The target is a NUDIX hydrolase, from a family of enzymes that typically cleave nucleoside diphosphate derivatives. The site combines strands and loops into a mixed aromatic, aliphatic and charged surface, and the binder is a nanobody.

Target: MKYRRKGVSIIDTKKGILVCAIGDTYILPGGGARPWESRKRAAIRELFEETGLNTKKIKYLFKDVGIKWHDYKGRLVRNYSKVFLVDAVGIPRPSHEIRKIGYFNKKSKIKIGEGSKKIIEKYWNEFK

Starting nanobody: QVQLVESGGALVQPGGSLRLSCAASGFPVYYFDMRWYRQAPGKEREWVAGMLEKSDDTSYEDSVKGRFTISRDDARNTVYLQMNSLKPEDTAVYYCNVFLGVDYWGQGTQVTVSS

All structures and outcomes here come from a prediction model rather than measurement, so real binding may differ. Numbering runs sequentially along each chain, not by an antibody scheme.

At the start, the binder's CDR1 reaches target I22, Y72, H96 and I98, while CDR2 and framework W47 gather around target Y72 and K73. CDR3 meets target T25. Each candidate edits the current lead, initially this starting nanobody.

## Candidate 1

What does D57G do in CDR2?

Prediction: It is expected to be a weaker binder. D57 packs against target Y72 and hydrogen-bonds to it. Glycine has no side chain for either job, which may explain why the model finds no reliable pose.

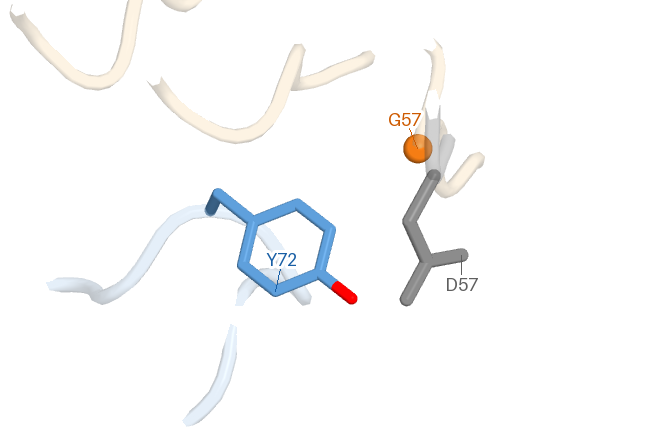
D57G beside target Y72, with the old side chain gray, the new orange and the target blue. These views use one predicted model apiece and draw its polar contacts as dashes; a bond that most other predictions lack is treated as absent in the text.

## Candidate 2

How does G50H in CDR2 fare with Y104N in CDR3?

Prediction: The pair underperforms badly in silico, with an uncertain pose. Histidine adds bulk where G50 grazes target Y72, while the shorter asparagine may miss Y104's hydrogen bond to target T25. Either could be responsible.

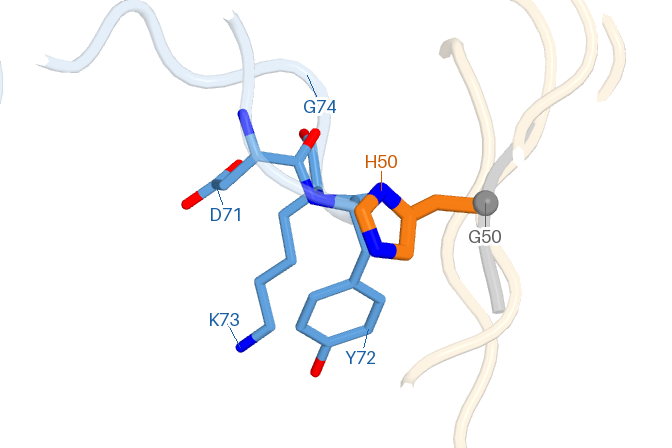
G50H laid onto the earlier pose, near target D71, Y72, K73 and G74.

## Candidate 3

What follows from P28T and D33P in CDR1, plus L52D in CDR2?

Prediction: This is a better predicted binder and becomes the current lead. Position 28 leaves target I98, P33 only brushes target Y72, and D52 packs there as leucine did. Elsewhere, binder V102 leaves target T25, but the G26 backbone hydrogen-bonds to target R99, and Y31 and F32 reach target E97. CDR1 may sit better, though no single edit can claim credit.

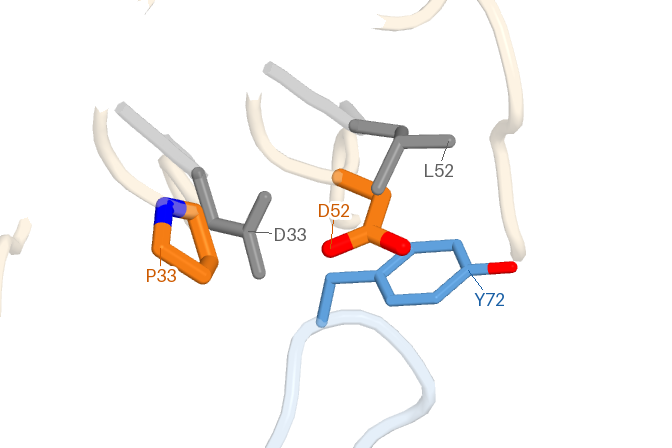
L52D and D33P beside target Y72.

## Candidate 4

What about G26T and F27M in CDR1?

Prediction: Together they are predicted to be harmful. The G26 backbone hydrogen bond to target R99 disappears, perhaps because threonine restricts the loop's shape. M27 skims target G23, whereas F27 skimmed target R99.

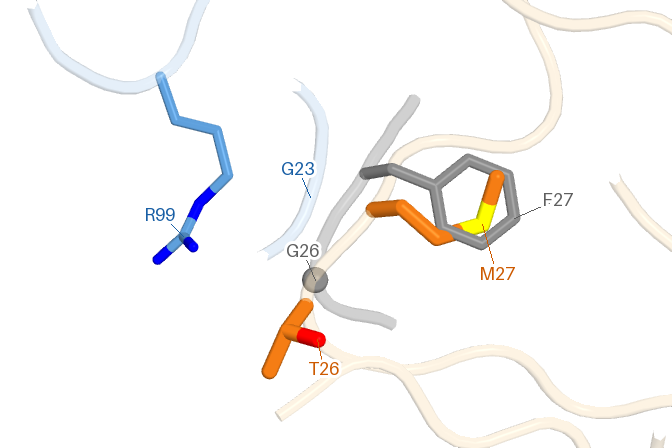
G26T and F27M near target G23 and R99.

## Candidate 5

How does CDR1 respond to F32Y and R35T?

Prediction: The result is a poorer predicted binder. The more polar Y32 keeps target E97 but loses the hydrophobic target I22. Threonine still meets target Y72 but seems too short for arginine's hydrogen bond to the target H70 backbone. Binder Y31 also loses target H96 and E97.

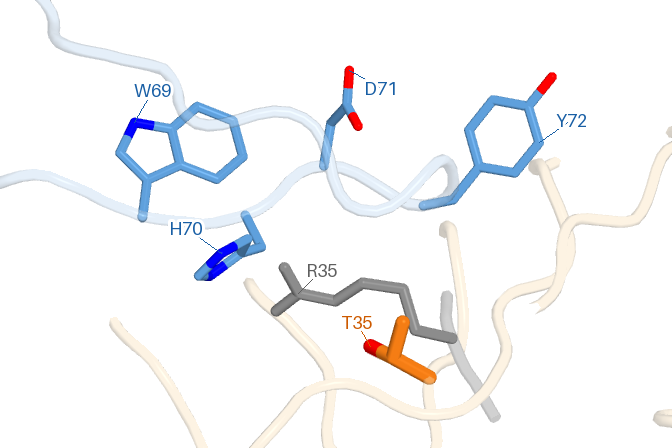
R35T near target W69, H70, D71 and Y72.

## Candidate 6

What if F27V and Y31R in CDR1 join G50V in CDR2?

Prediction: A much weaker binder is expected, with no dependable pose. Arginine replaces the ring lying against target H96 and E97, position 27 shrinks, and position 50 grows beside target Y72. Their effects cannot be separated.

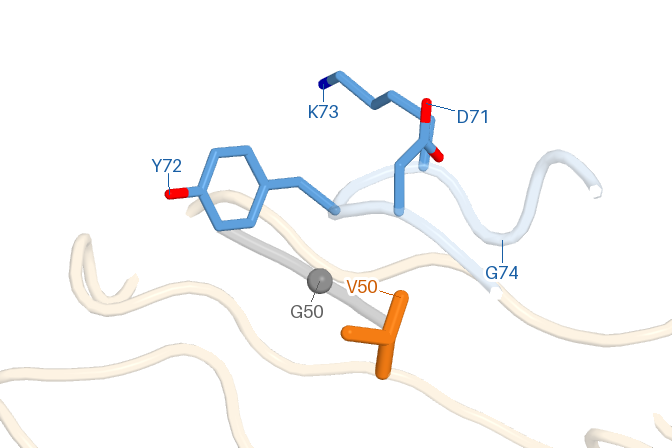
G50V near target D71, Y72, K73 and G74.

## Candidate 7

What does D52H change in CDR2?

Prediction: It underperforms in silico. Both residues pack against target Y72, but binder G26, Y31 and F99 lose target R99, H96 and I67, respectively, while V102 regains target T25. A ring here may nudge the binder out of position.

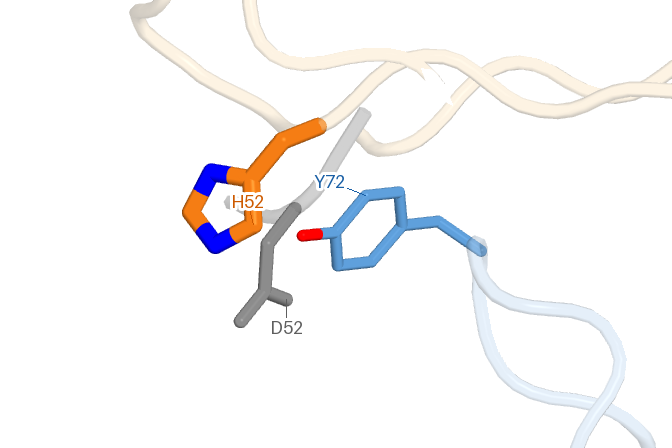
D52H beside target Y72.

## Candidate 8

How does S59I fare in CDR2?

Prediction: It is a far poorer predicted binder that the model cannot place reliably. Serine nestles against target Y72 and K73, where branched isoleucine may not fit.

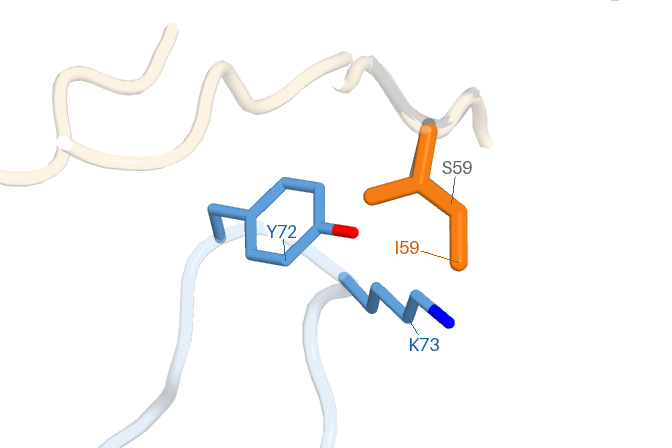
S59I laid onto the earlier pose, beside target Y72 and K73.

## Candidate 9

And S59T, at the same position?

Prediction: This is predicted to be very harmful, again leaving the pose uncertain. Threonine keeps the hydroxyl and adds only a methyl group, suggesting that space beside target Y72 and K73 matters more than polarity.

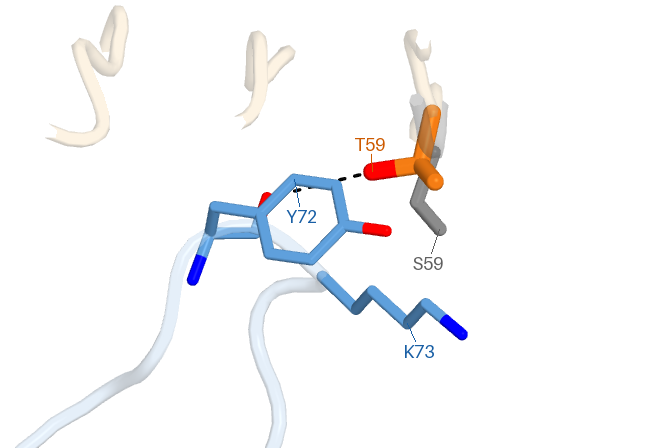
S59T beside target Y72 and K73.

## Candidate 10

What comes of M51F in CDR2?

Prediction: It is expected to be a much weaker binder, without a trustworthy pose. M51 hardly meets target Y72, so contacts explain little. A rigid ring might disturb the nanobody's own packing.

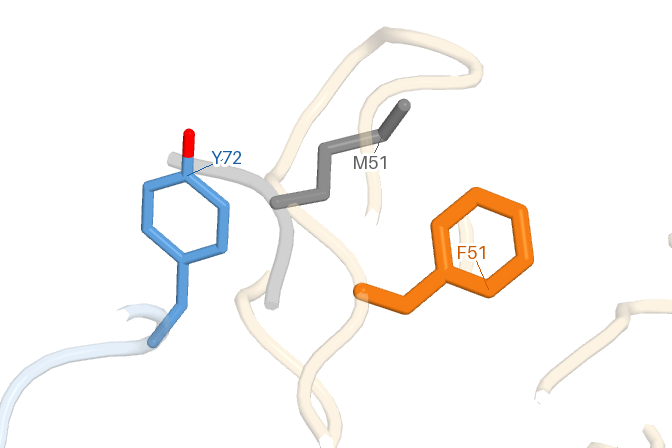
M51F near target Y72.

## Candidate 11

What happens when CDR2 takes D52Y and D57G?

Prediction: The candidate underperforms severely in silico, and its placement is unresolved. Both aspartates pack against target Y72. One becomes a large ring and the other loses its side chain, echoing two earlier unfavorable changes.

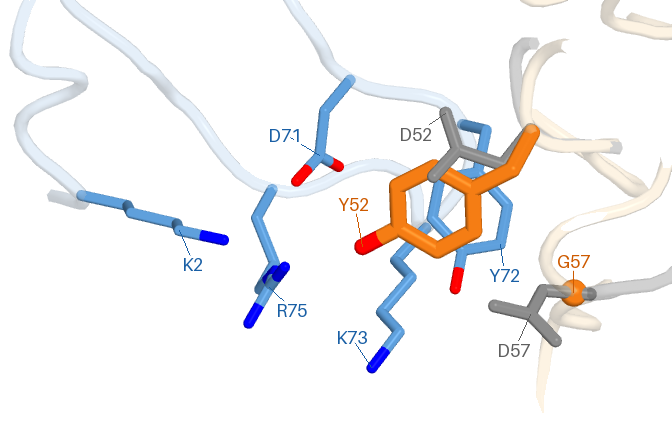
D52Y and D57G laid onto the earlier pose, near target K2, D71, Y72, K73 and R75.

## Candidate 12

How do L100I and Y104F play out in CDR3?

Prediction: They give a poorer predicted binder with a shifted pose. L100 packed on target I22, and Y104 hydrogen-bonded to target D24, T25 and K111. Neither replacement keeps a steady contact, and phenylalanine lacks the hydroxyl for such bonds. CDR1 gains contacts at target I22 and E97 but loses H96 and R99.

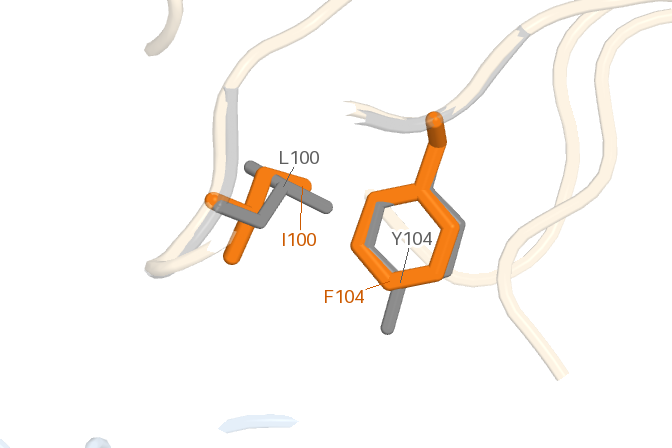
Y104F and L100I, with the old binder laid onto the new pose and no target residue close enough to draw.

## Candidate 13

What about F32Y in CDR1 with D57Y in CDR2?

Prediction: The combination is predicted to be very harmful, and no pose is convincing. It adds a hydroxyl near target I22 and E97, and a bulky ring where D57 meets target Y72. Either could spoil the fit.

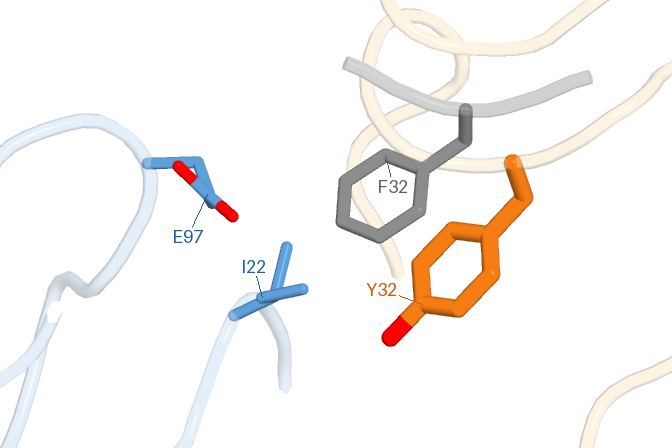
F32Y beside target I22 and E97.

## Candidate 14

What does G101A do in CDR3?

Prediction: It is expected to be a much stronger binder and becomes the current lead. Glycine only grazed target I22, whereas alanine packs against target T25. The methyl group probably fills a small gap and may steady the loop. The gain comes despite binder Y104 losing its hydrogen bonds to target D24 and T25.

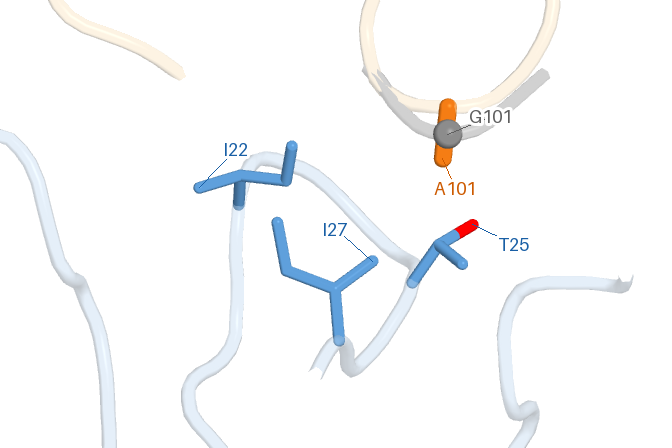
G101A near target I22, T25 and I27.

## Candidate 15

How does P33D in CDR1 fare with D52K in CDR2?

Prediction: The pair outperforms in silico and is carried forward as the current lead. The restored D33 packs on target Y72, as proline did, and adds a hydrogen bond to its backbone. K52 keeps the packing on Y72 despite the reversed charge. The new bond may help, but neither edit is tested alone.

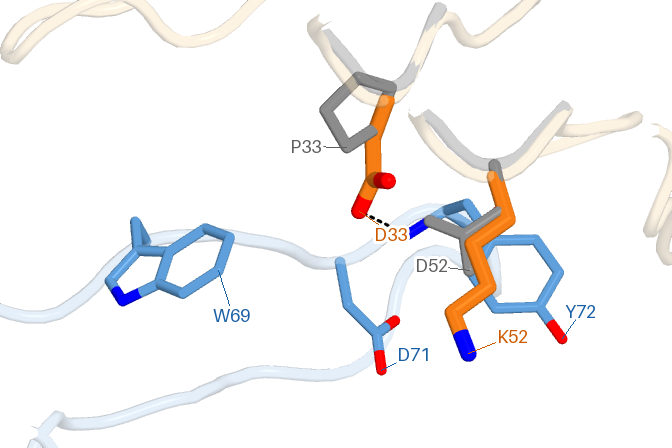
P33D and D52K near target W69, D71 and Y72.

## Candidate 16

What follows from Y31F in CDR1 and G50D in CDR2?

Prediction: This is a far poorer predicted binder, with its pose in doubt. The ring against target H96 and E97 loses its hydroxyl, and a charge arrives beside target Y72. Crowding at position 50 would fit all three replacements there, though each has companion edits.

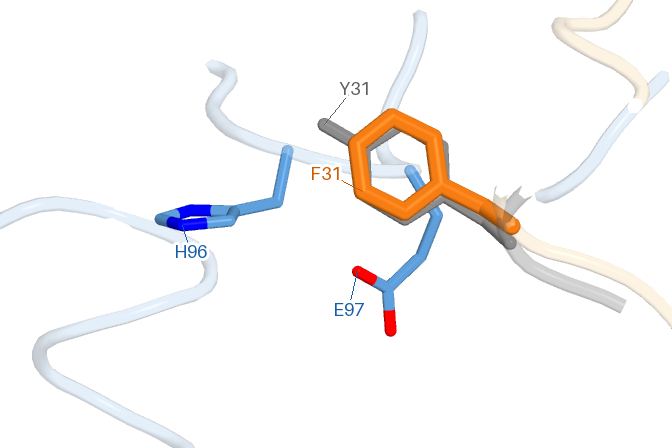
Y31F beside target H96 and E97.

## Candidate 17

What does L100F bring to CDR3?

Prediction: It is expected to be a weaker binder. Leucine now lightly touches target I22, G23 and T25, while phenylalanine packs against target C20, A21, I22, I27 and I98. Binder K54 also gains a salt bridge to target E49. However, framework V2 loses target G23 and D24, including a backbone hydrogen bond, so the ring may gain its contacts by displacing others.

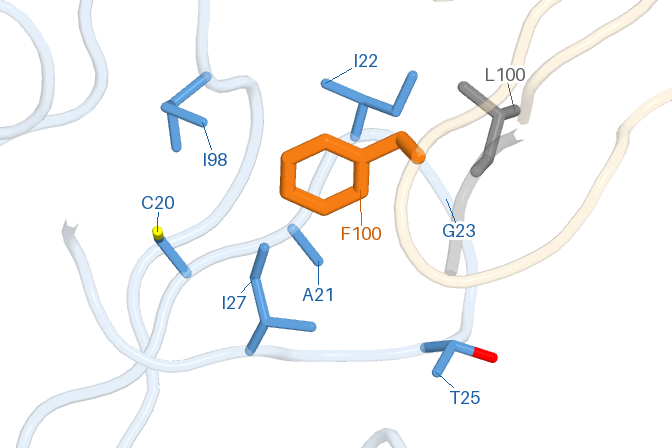
L100F among target C20, A21, I22, G23, T25, I27 and I98.

## Candidate 18

What if K52F in CDR2 accompanies L100F?

Prediction: The pair underperforms heavily in silico. F100 packs much as before, and binder V2 again loses target G23 and D24. F52 meets target Y72, as lysine did, yet the setback is larger than with L100F alone, suggesting again that a ring suits position 52 poorly.

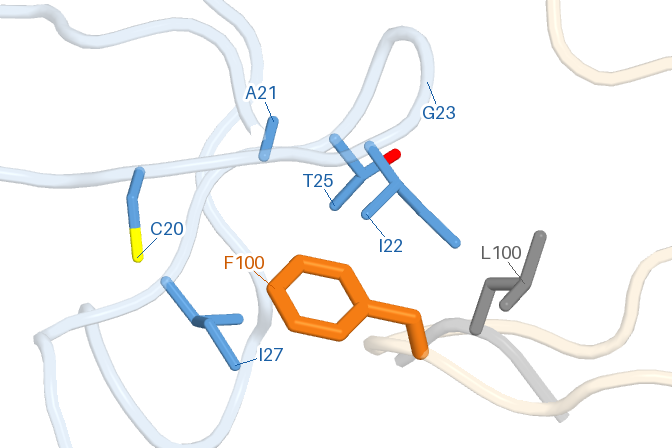
L100F among target C20, A21, I22, G23, T25 and I27.

## The resulting design

Candidate 15 is the best overall, a far better predicted binder than the start, with a confidently modelled interface. Its net edits are P28T, L52K and G101A.

Final nanobody: QVQLVESGGALVQPGGSLRLSCAASGFTVYYFDMRWYRQAPGKEREWVAGMKEKSDDTSYEDSVKGRFTISRDDARNTVYLQMNSLKPEDTAVYYCNVFLAVDYWGQGTQVTVSS

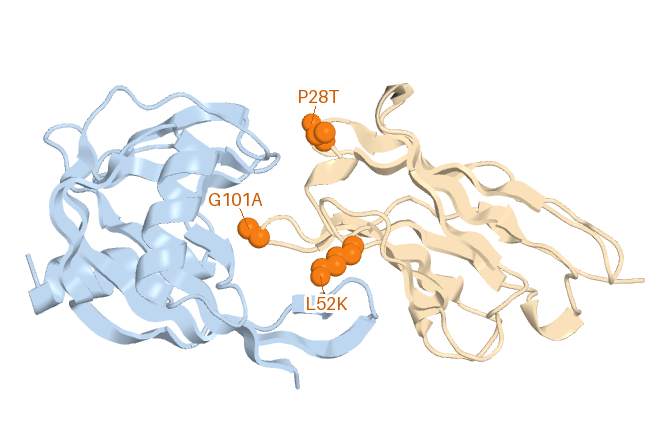
The final complex, with the target pale blue, the binder pale orange and side chains that differ from the start as orange spheres.

## What this target wants

The predictions favor a close fit around target Y72, with binder D33, R35 and W47 hydrogen-bonding to the target backbone from H70 to Y72. Nearby, they favor small residues at binder G50 and S59, flexible M51, aspartate at 57, and a non-aromatic side chain such as lysine at 52.

The favored CDR1 offers the G26 backbone to target R99, aromatic Y31 to target H96 and E97, and nonpolar F32 to target I22 and E97, though these positions are only tested alongside other edits. Framework V2 holds target G23 and D24. In CDR3, F99 packs on target W69, leucine is preferred at 100, and the small methyl of A101 against target T25 gives the clearest predicted gain.

The predictions argue against branching at binder position 59, rings at 51, 52 or 100, glycine at 57, and probably any added bulk at 50.